The target is a bacterial glycosyl transferase family 28 C-terminal domain-containing protein.

Target sequence: MILVAVGTTDFDALLQTMDELSTSLPEKMIMQIGRGQYTPKHCEYFRFAPSLSPYYERASLVVSHGGLGIVTEVLTRGRPLVAVEDPDQPDRHQREILSIWEQEGHLIWCKDLKTLPESIAQARLRHFRPYVPPECQIHEIVAEFLSSLR

Starting antibody Fv, with heavy (HC) and light (LC) chains each numbered sequentially: VH: QVQLVQSGAEVKKPGASVKVSCKASGYTFTNYRISWVRQAPGQGIEWMGWISPLSGTANYAQKVQGRVTMTTDRSTSTAYMDLRSLRSDDTAVYYCAREEFIYTEGGLYITGIAVWGQGTTVTVSS VL: DVVMTQSPLSLPVTLGQPASISCRSSQSLEDVFGDNDLNWFQQRPGQSPRRLIYKASNRVSGVPDRFSGSGSGTDFTLKISRVEAEDVGFYYCMQNLEYPLTFGGGTKVEIK

Here is the predicted structure of the unmutated complex.
Amino acid sequence: MILVAVGTTDFDALLQTMDELSTSLPEKMIMQIGRGQYTPKHCEYFRFAPSLSPYYERASLVVSHGGLGIVTEVLTRGRPLVAVEDPDQPDRHQREILSIWEQEGHLIWCKDLKTLPESIAQARLRHFRPYVPPECQIHEIVAEFLSSLR
Amino acid sequence: QVQLVQSGAEVKKPGASVKVSCKASGYTFTNYRISWVRQAPGQGIEWMGWISPLSGTANYAQKVQGRVTMTTDRSTSTAYMDLRSLRSDDTAVYYCAREEFIYTEGGLYITGIAVWGQGTTVTVSS
Amino acid sequence: DVVMTQSPLSLPVTLGQPASISCRSSQSLEDVFGDNDLNWFQQRPGQSPRRLIYKASNRVSGVPDRFSGSGSGTDFTLKISRVEAEDVGFYYCMQNLEYPLTFGGGTKVEIK
């Protein structure tokens, strides 16, 4: 199945785009909509779970926002990932990190919702390079993740 | 009241084509996928594919891939299944069926196909 | 594809007695929500199928309470607590965990 995940935040534009796209995709889609106000009409959804691990384990593809917490969780489980930039909340630091990870072949970084169908099609054809965090980067990733939980 | 009303019975020769219609009423046509299934005499039920009226996208079962085209007409709330190059083993009752949802606390879940048309008998004989 | 196997193929029953139909799947039908994506259908002679049960054990509104579904994983059962004359026909299980949707081979219920 395709998992759409927004964590504990909202991204109604992503949710609406993916809900509509679900009607043209042969694979089942499940949406974790978090605090979003958009309620899916065409696919299964839930708001929160104690853990997203069961969903990652069954996902053939994850589509998420660019939050480094979700991105790191997905990449460490070796799942194909399309990360989507929120046009209303651009984040230069996030964009820089994710652009490098895209260049290294770990994920697809989708900067425009209009091109999301193309990004998903590419994700189905591509073999992603496994993500192996460098030893010196682990402390920075953990520190950044912990500070974002505040 | 949700209803699916299908076109009448058809008799065809091998190599011909058949187009079955399925008119939907009682709900928003574009919100639900329509599946097509068939049942040969004395046989089980076989899923043929689905179509989304919203996107126009169809997904076909491997056994009928290349011989079937599913379409919709939003203006009449009608789904169509066109099966070509008919063979004697295509003799069956053809059904359209709609997906069904349930709403639970904080979620929406798809439960399978629920509402069925009355069926269209297609007979292929030489 | 998920293979669905029903037994028995034919089930002669006495009016007022219980009946039980078995369905097995080639893989677990448990979805990520913990529900089992199995349906039961009744097809009376000359009619289209009618759904009785969804998600293994949930009775569709308007279906008599003598029908019940149970089971999980790969093994499922439809029970009729007391068979009535109107219960004659074919019964099918169907999985909706993944496409293609697949059906069991059917069970013919008939009165002795």
């Amino acid at each position: 199945m395709i998992l759409v995940a927004v964590g504990t935040t909202d991204f109604d534009a992503l949710l609406q785009t993916m809900d509509e796209l679900s009607t043209s995709l042969p694979e089942k889609m499940i949406m974790q909509i978090g605090r979003g106000q958009y309620t899916p009409k065409h696919c299964e959804y839930f708001r929160f779970a104690p853990s997203l691990s069961p969903y990652y384990e069954r996902a053939s593809l994850v589509v998420s926002h660019g939050g480094l917490g979700i991105v790191t969780e997905v990449l460490t489980r070796g799942r194909p990932l399309v990360a989507v930039e929120d046009p209303d909340q651009p984040d230069r630091h996030q964009r820089e990190i994710l652009s490098i990870w895209e260049q290294e072949g770990h994920l697809i970084w989708c900067k425009d919702l209009k091109t999301l169908p193309e990004s998903i099609a590419q994700a189905r054809l591509r073999h992603f390079r496994p993500y192996v965090p460098p030893e010196c980067q682990i402390h920075e990733i953990v520190a950044e993740f912990l500070s974002s939980l505040r | 009241q949700v209803q699916l009303v299908q076109s009448g019975a058809e008799v065809k020769k091998p190599g011909a084509s058949v187009k079955v219609s399925c008119k939907a009423s009682g709900y928003t046509f574009t919100n639900y996928r329509i599946s097509w299934v068939r049942q040969a005499p004395g046989q089980g039920i076989e899923w043929m594919g689905w179509i989304s009226p919203l996107s126009g996208t169809a997904n076909y079962a491997q056994k009928v891939q290349g011989r079937v085209t599913m379409t919709t007409d939003r203006s009449t709330s009608t789904a169509y299944m066109d099966l070509r190059s008919l063979r004697s083993d295509d003799t069956a009752v053809y059904y359209c069926a709609r997906e069904e949802f349930i709403y639970t606390e904080g979620g929406l879940y798809i439960t399978g196909i629920a509402v069925w048309g009355q069926g269209t008998t297609v007979t292929v004989s030489s | 594809d998920v293979v669905m196997t029903q037994s028995p193929l034919s089930l002669p029953v006495t009016l007022g007695q219980p009946a039980s139909i078995s369905c097995r799947s080639s893989q677990s039908l448990e979805d990520v929500f913990g529900d089992n994506d199995l349906n039961w259908f009744q097809q009376r002679p000359g009619q289209s199928p009618r759904r009785l049960i969804y998600k293994a054990s949930n009775r569709v509104s308007g279906v008599p309470d003598r029908f019940s579904g149970s089971g999980s994983g790969t093994d499922f059962t439809l029970k009729i607590s007391r068979v009535e004359a109107e219960d004659v026909g074919f019964y099918y299980c169907m999985q909706n965990l993944e496409y293609p949707l697949t059906f069991g081979g059917g069970t013919k219920v008939e009165i002795k």

All structures and binding outcomes here are computed, not measured.

## Candidate 1

Problem: Is HC G106M with LC F33L a predicted upgrade over the baseline, our starting design?

Solution: No, it is a large downgrade. LC F33 originally nestles against the target's I30, E44, F46 and Y55, while HC G106 only grazes Y45, F46 and R47. The candidate cannot be placed reliably. Leucine may underfill that largely hydrophobic patch, but the methionine could also be responsible.

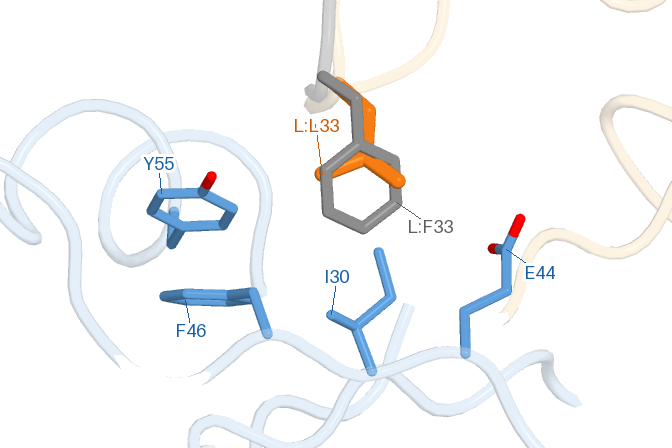
LC F33L beside target I30, E44, F46 and Y55, with the old side chain gray, the new one orange and target residues blue. The close-ups each come from a single predicted structure, whose polar contacts are dashed; some don't hold up in repeat predictions, and the text doesn't count them.

## Candidate 2

Problem: For predicted binding, is HC S52R with HC Y109F an upgrade or a downgrade?

Solution: A steep downgrade. HC S52 rests against the target's helical T23, and HC Y109 hardly meets the target. With no dependable model of the new complex, we can only suspect that arginine is too bulky for the serine's place.

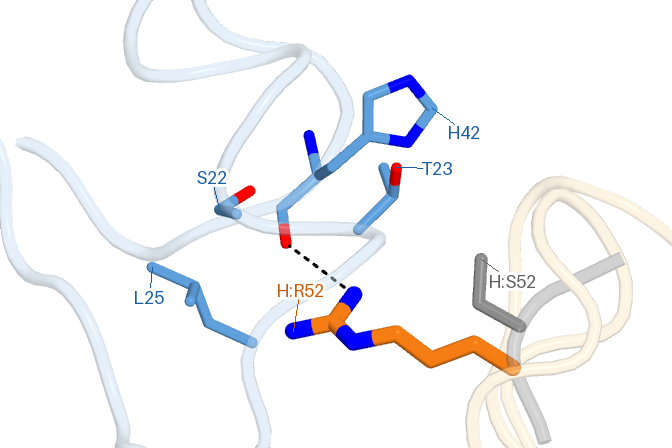
HC S52R near target S22, T23, L25 and H42.

## Candidate 3

Problem: Is the candidate with HC G106Y, G107E and L108Y expected to bind less or more avidly than the baseline?

Solution: Far less avidly. In the baseline, HC L108 lies against target Y45, their backbones hydrogen-bonded, and the glycines brush the same region. The new binding mode is uncertain. Glycine permits turns that other residues resist, so these substitutions may distort CDR-H3.

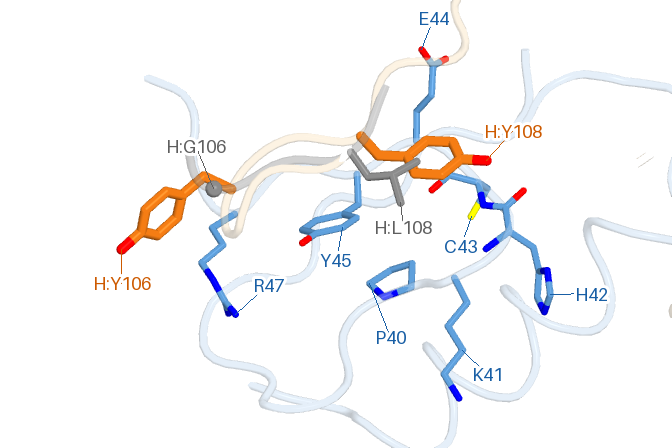
HC L108Y and G106Y, laid onto the earlier design's pose, along target P40 to Y45 and R47.

## Candidate 4

Problem: Do HC N59D, LC V32L and LC N96R make a predicted upgrade?

Solution: No, a major downgrade. HC N59 touches target P26, LC V32 sits against Y55 and R58, and LC N96 hydrogen-bonds to the K28 backbone. No trustworthy arrangement emerges for their replacements. Arginine beside the target's lysine might be repelled, though no substitution is tested alone.

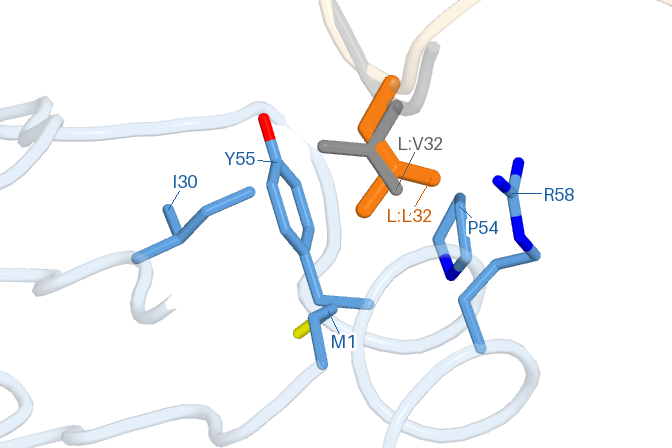
LC V32L among target M1, I30, P54, Y55 and R58.

## Candidate 5

Problem: Does the model rate HC R33K, HC S55R and LC F33I together as an upgrade or a downgrade?

Solution: A large downgrade, with no convincing placement. Each substitution replaces a working contact: HC R33 hydrogen-bonds to the backbone of target S22 and L25, HC S55 to that of T23, and LC F33 covers the hydrophobic patch. Lysine keeps arginine's charge but lacks its broad hydrogen-bonding group, which may contribute.

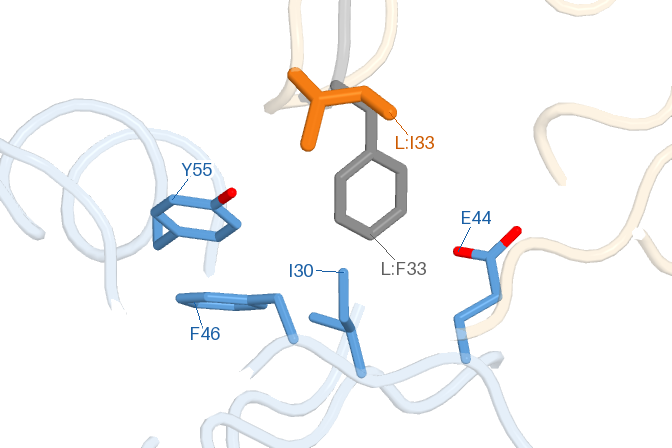
LC F33I beside target I30, E44, F46 and Y55.

## Candidate 6

Problem: Should we expect HC L54F to bind less or more avidly than the baseline?

Solution: Much more avidly, so it becomes the baseline. In CDR-H2, leucine contacts only target H42, whereas phenylalanine also reaches E20 and T23. Nearby, HC S55 gains a further hydrogen bond to T23, and HC T57 one to S24. The broad ring appears to bridge the target's helix and loop, settling its neighbours too.

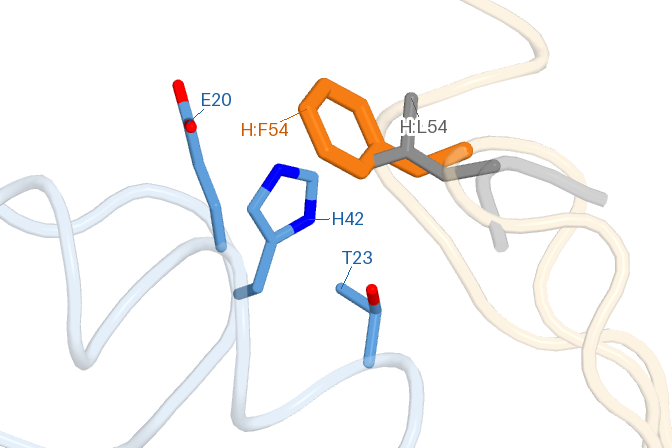
HC L54F with target E20, T23 and H42.

## Candidate 7

Problem: Is HC S55Y an upgrade in predicted binding?

Solution: No, it is a severe downgrade. Serine fits against target T23 and hydrogen-bonds to it. Tyrosine instead bonds to D19 and Y38 and leans on D19, E20 and H42, while HC R33 loses its bonds to S22 and L25. The larger residue seems to shift the binder, and the new contacts do not compensate.

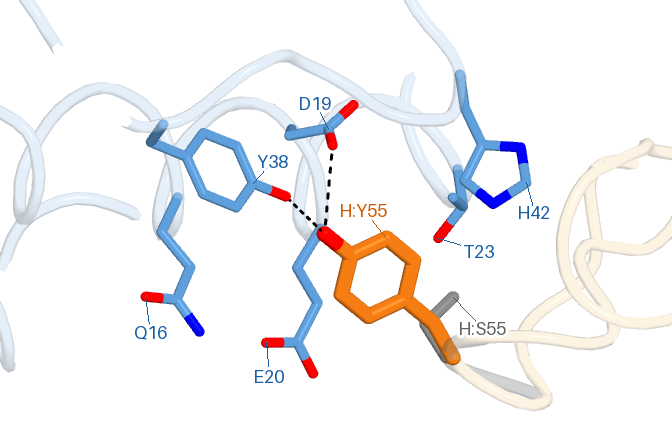
HC S55Y, with the old binder laid onto the new pose, near target D19, E20, T23, Y38 and H42.

## Candidate 8

Problem: In the prediction, is HC F54I an upgrade or a downgrade?

Solution: A downgrade. Isoleucine keeps target T23 and H42 but loses E20, although HC N59 picks up P26. Hydrophobicity alone seems insufficient without the ring's reach.

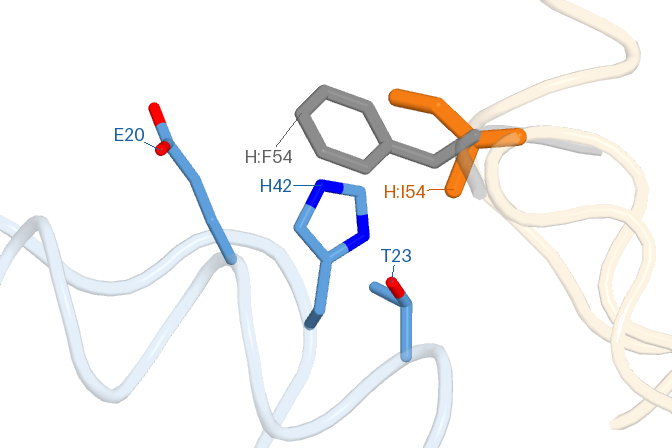
HC F54I with target E20, T23 and H42.

## Candidate 9

Problem: Is HC F54M modelled to bind less or more avidly than the baseline?

Solution: Less avidly. Methionine retains only target T23, and the hydrogen bonds that arrived with phenylalanine disappear, despite added packing around S24 and P26. A long, flexible chain is apparently a poor stand-in for a flat, rigid ring.

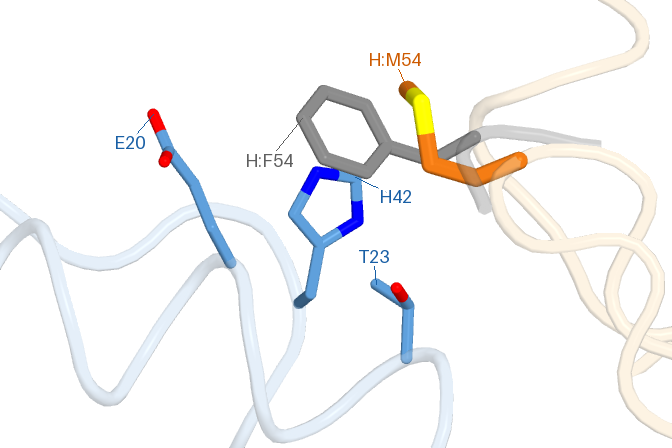
HC F54M with target E20, T23 and H42.

## Candidate 10

Problem: Is HC T57Q with HC I110R a computed upgrade?

Solution: No, it is a downgrade. Arginine preserves isoleucine's packing and backbone bond with target E44 and adds a bond to the H42 backbone. However, glutamine touches S24 without threonine's hydrogen bond, and HC R33 lets go of L25. The losses may outweigh the gain.

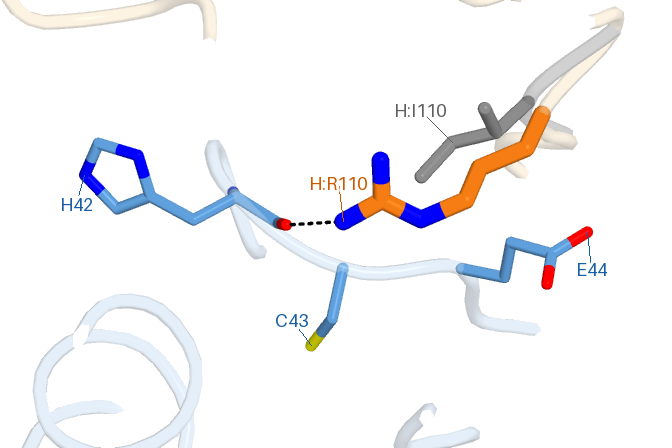
HC I110R beside target H42, C43 and E44.

## Candidate 11

Problem: Are HC L108R, HC Y109L and LC L97S together a predicted upgrade or downgrade?

Solution: An upgrade, and all three enter the baseline. HC R108 keeps leucine's contacts with target Y45, lies along K41, and hydrogen-bonds to the backbone of P40, K41 and C43. Arginine suits a loop's exposed carbonyls, making it the likeliest contributor, though it is not isolated. HC L109 remains peripheral, LC S97 keeps the backbone bond to K28, and LC F33 loses contact with E44.

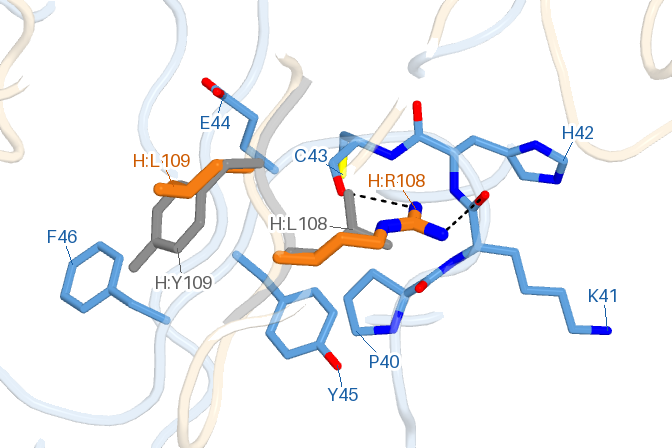
HC L108R and Y109L along target P40 to F46.

## Candidate 12

Problem: With HC S55Y, LC S97Y and LC E98V, is binding predicted to be less or more avid?

Solution: Far less avid, and the complex is too uncertain to read. In the baseline, HC S55 bonds to target T23, LC S97 bonds through its backbone to K28, and LC E98 skims K28. HC S55Y is the leading suspect, since it does badly alone.

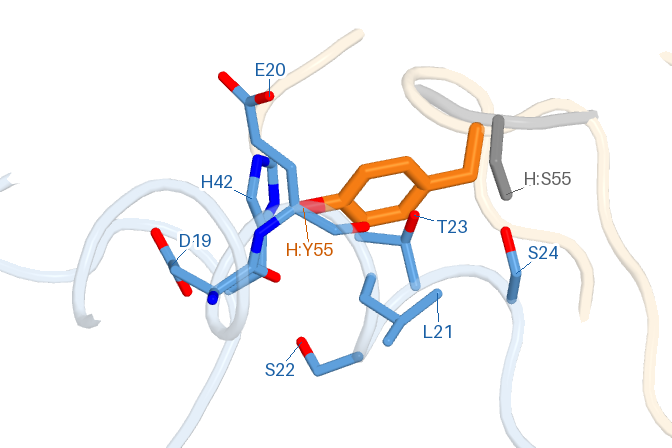
HC S55Y, laid onto the earlier design's pose, near target D19 to S24 and H42.

## Candidate 13

Problem: Is HC F101P with HC G107D an expected upgrade?

Solution: No, it is a large downgrade. Both original residues touch the target only lightly. Proline makes no lasting contact, while aspartate forms a salt bridge with target R47. Yet HC G106 loses its backbone bond to R47, HC R108 its packing on K41, and HC S55 its packing on T23. Both substitutions restrict the backbone, so a reshaped CDR-H3 may cost more than the salt bridge and new backbone bonds elsewhere return.

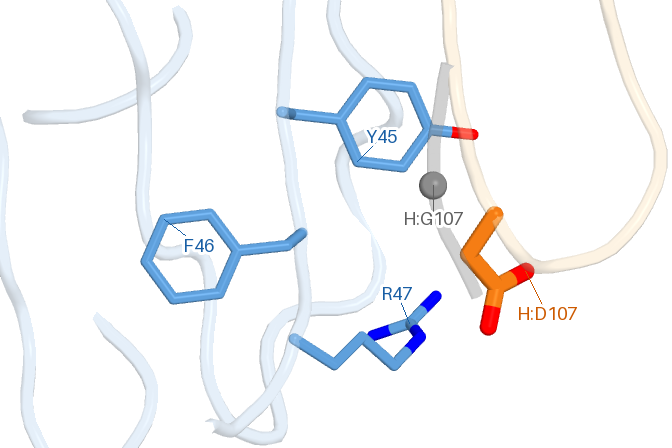
HC G107D near target Y45, F46 and R47.

## Candidate 14

Problem: Do HC T30L, F54T and R108L compute as an upgrade or a downgrade?

Solution: A steep downgrade, with no credible binding geometry. HC T30 merely brushes target H42, but the other substitutions remove the ring spanning E20, T23 and H42 and the arginine gripping the P40 to C43 loop. Losing both anchors is a plausible cause.

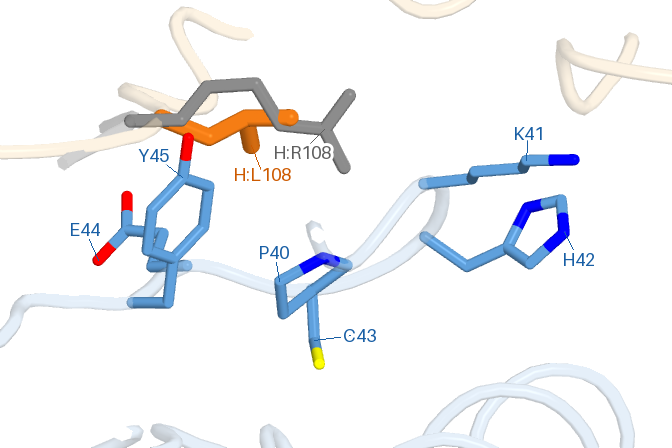
HC R108L along target P40 to Y45.

## Candidate 15

Problem: Would HC F54Q with LC E98R and LC Y99V bind less or more avidly, according to the model?

Solution: Less avidly. Glutamine keeps target T23 and H42 but misses E20. LC Y99 formerly rests on K28 and LC E98 grazes it, but neither replacement holds a contact. Hydrogen bonds to S22, S24 and K28 also vanish, so the cost may be shared between the chains.

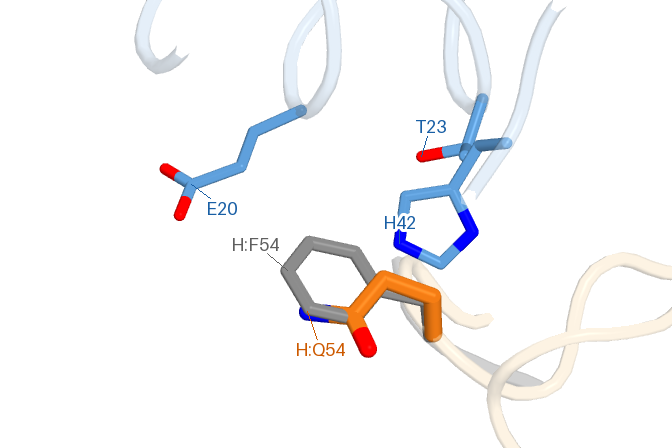
HC F54Q with target E20, T23 and H42.

## Candidate 16

Problem: Is HC L109K with HC I110Y a predicted upgrade over the baseline?

Solution: Yes, it is an upgrade, and both are carried forward. Tyrosine keeps isoleucine's contacts with target E44 and extends to K28, whose long side chain can lie against a ring. HC R108 trades its C43 bond for packing on H42. HC K109 scarcely touches E44, although its positive charge could help, so the credit stays with the pair.

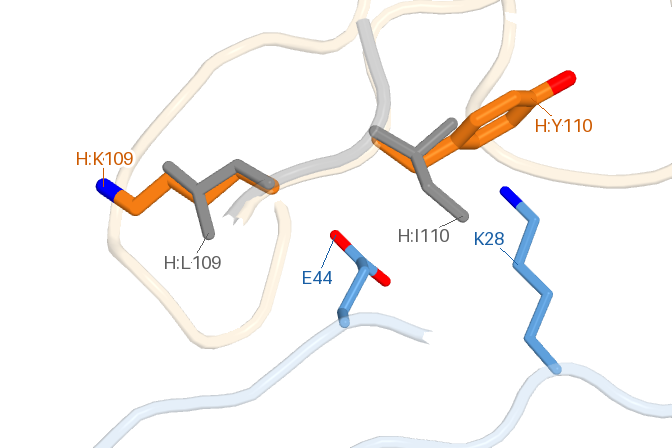
HC I110Y and L109K with target K28 and E44.

## Candidate 17

Problem: For predicted binding, are HC G107I, HC Y110R and LC S97Y an upgrade or a downgrade?

Solution: Neither; this is a sideways move, and the baseline stands. Isoleucine adds packing on target F46, arginine exchanges K28 contact for a bond to the H42 backbone, and LC Y97 keeps the backbone bond to K28. HC G106 loses its R47 bond, and HC R108 swaps P40 for C43. Gains and losses appear to cancel.

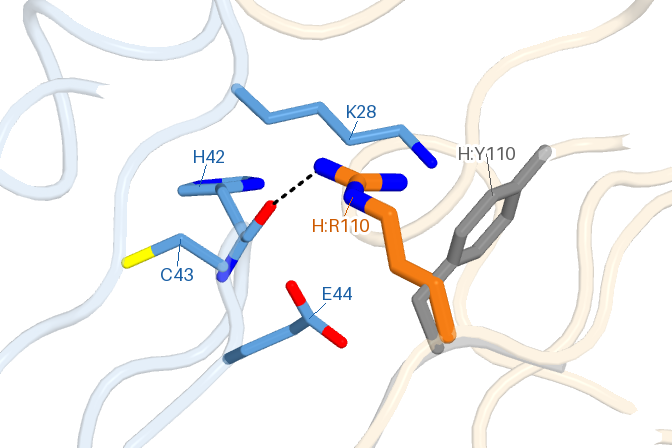
HC Y110R with target K28, H42, C43 and E44.

## What this target wants

The best design is candidate 16, carrying HC L54F, L108R, Y109K and I110Y with LC L97S. Its interface is modelled confidently, and its predicted binding is far better than the starting design's.

Final sequence: VH: QVQLVQSGAEVKKPGASVKVSCKASGYTFTNYRISWVRQAPGQGIEWMGWISPFSGTANYAQKVQGRVTMTTDRSTSTAYMDLRSLRSDDTAVYYCAREEFIYTEGGRKYTGIAVWGQGTTVTVSS VL: DVVMTQSPLSLPVTLGQPASISCRSSQSLEDVFGDNDLNWFQQRPGQSPRRLIYKASNRVSGVPDRFSGSGSGTDFTLKISRVEAEDVGFYYCMQNSEYPLTFGGGTKVEIK

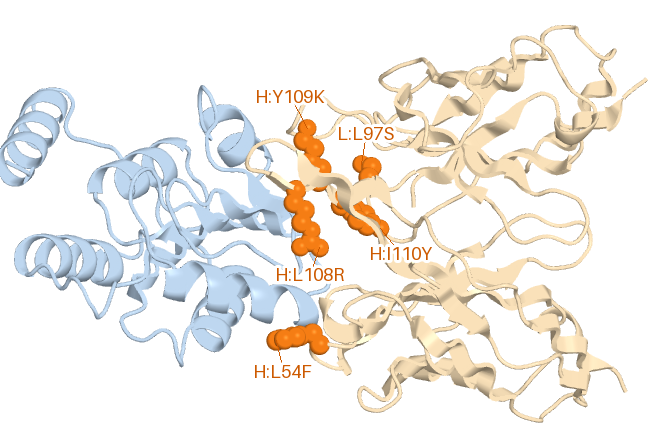
The whole final complex, with the target pale blue, the binder pale orange and side chains that differ from the start as orange spheres.

The predictions most clearly favor an aromatic ring at HC 54, spanning target E20, T23 and H42, with a small serine at HC 55 bonding to T23. With support only from combined substitutions, they favor arginine at HC 108 for the backbone around P40 and K41, and tyrosine at HC 110 across K28 and E44. HC 109 and LC 97 appear more permissive.

They also favor keeping HC R33 for the S22 and L25 backbone, small HC S52 against T23, LC F33 and V32 on the hydrophobic patch around Y55, and LC N96 and Y99 at K28, although none is varied alone.

Avoid, on these predictions, non-aromatic residues at HC 54, bulk at HC 55, and substitutions that disturb the backbone bond from HC G106 to target R47. A new hydrogen bond or salt bridge offers little when it displaces the contacts already there.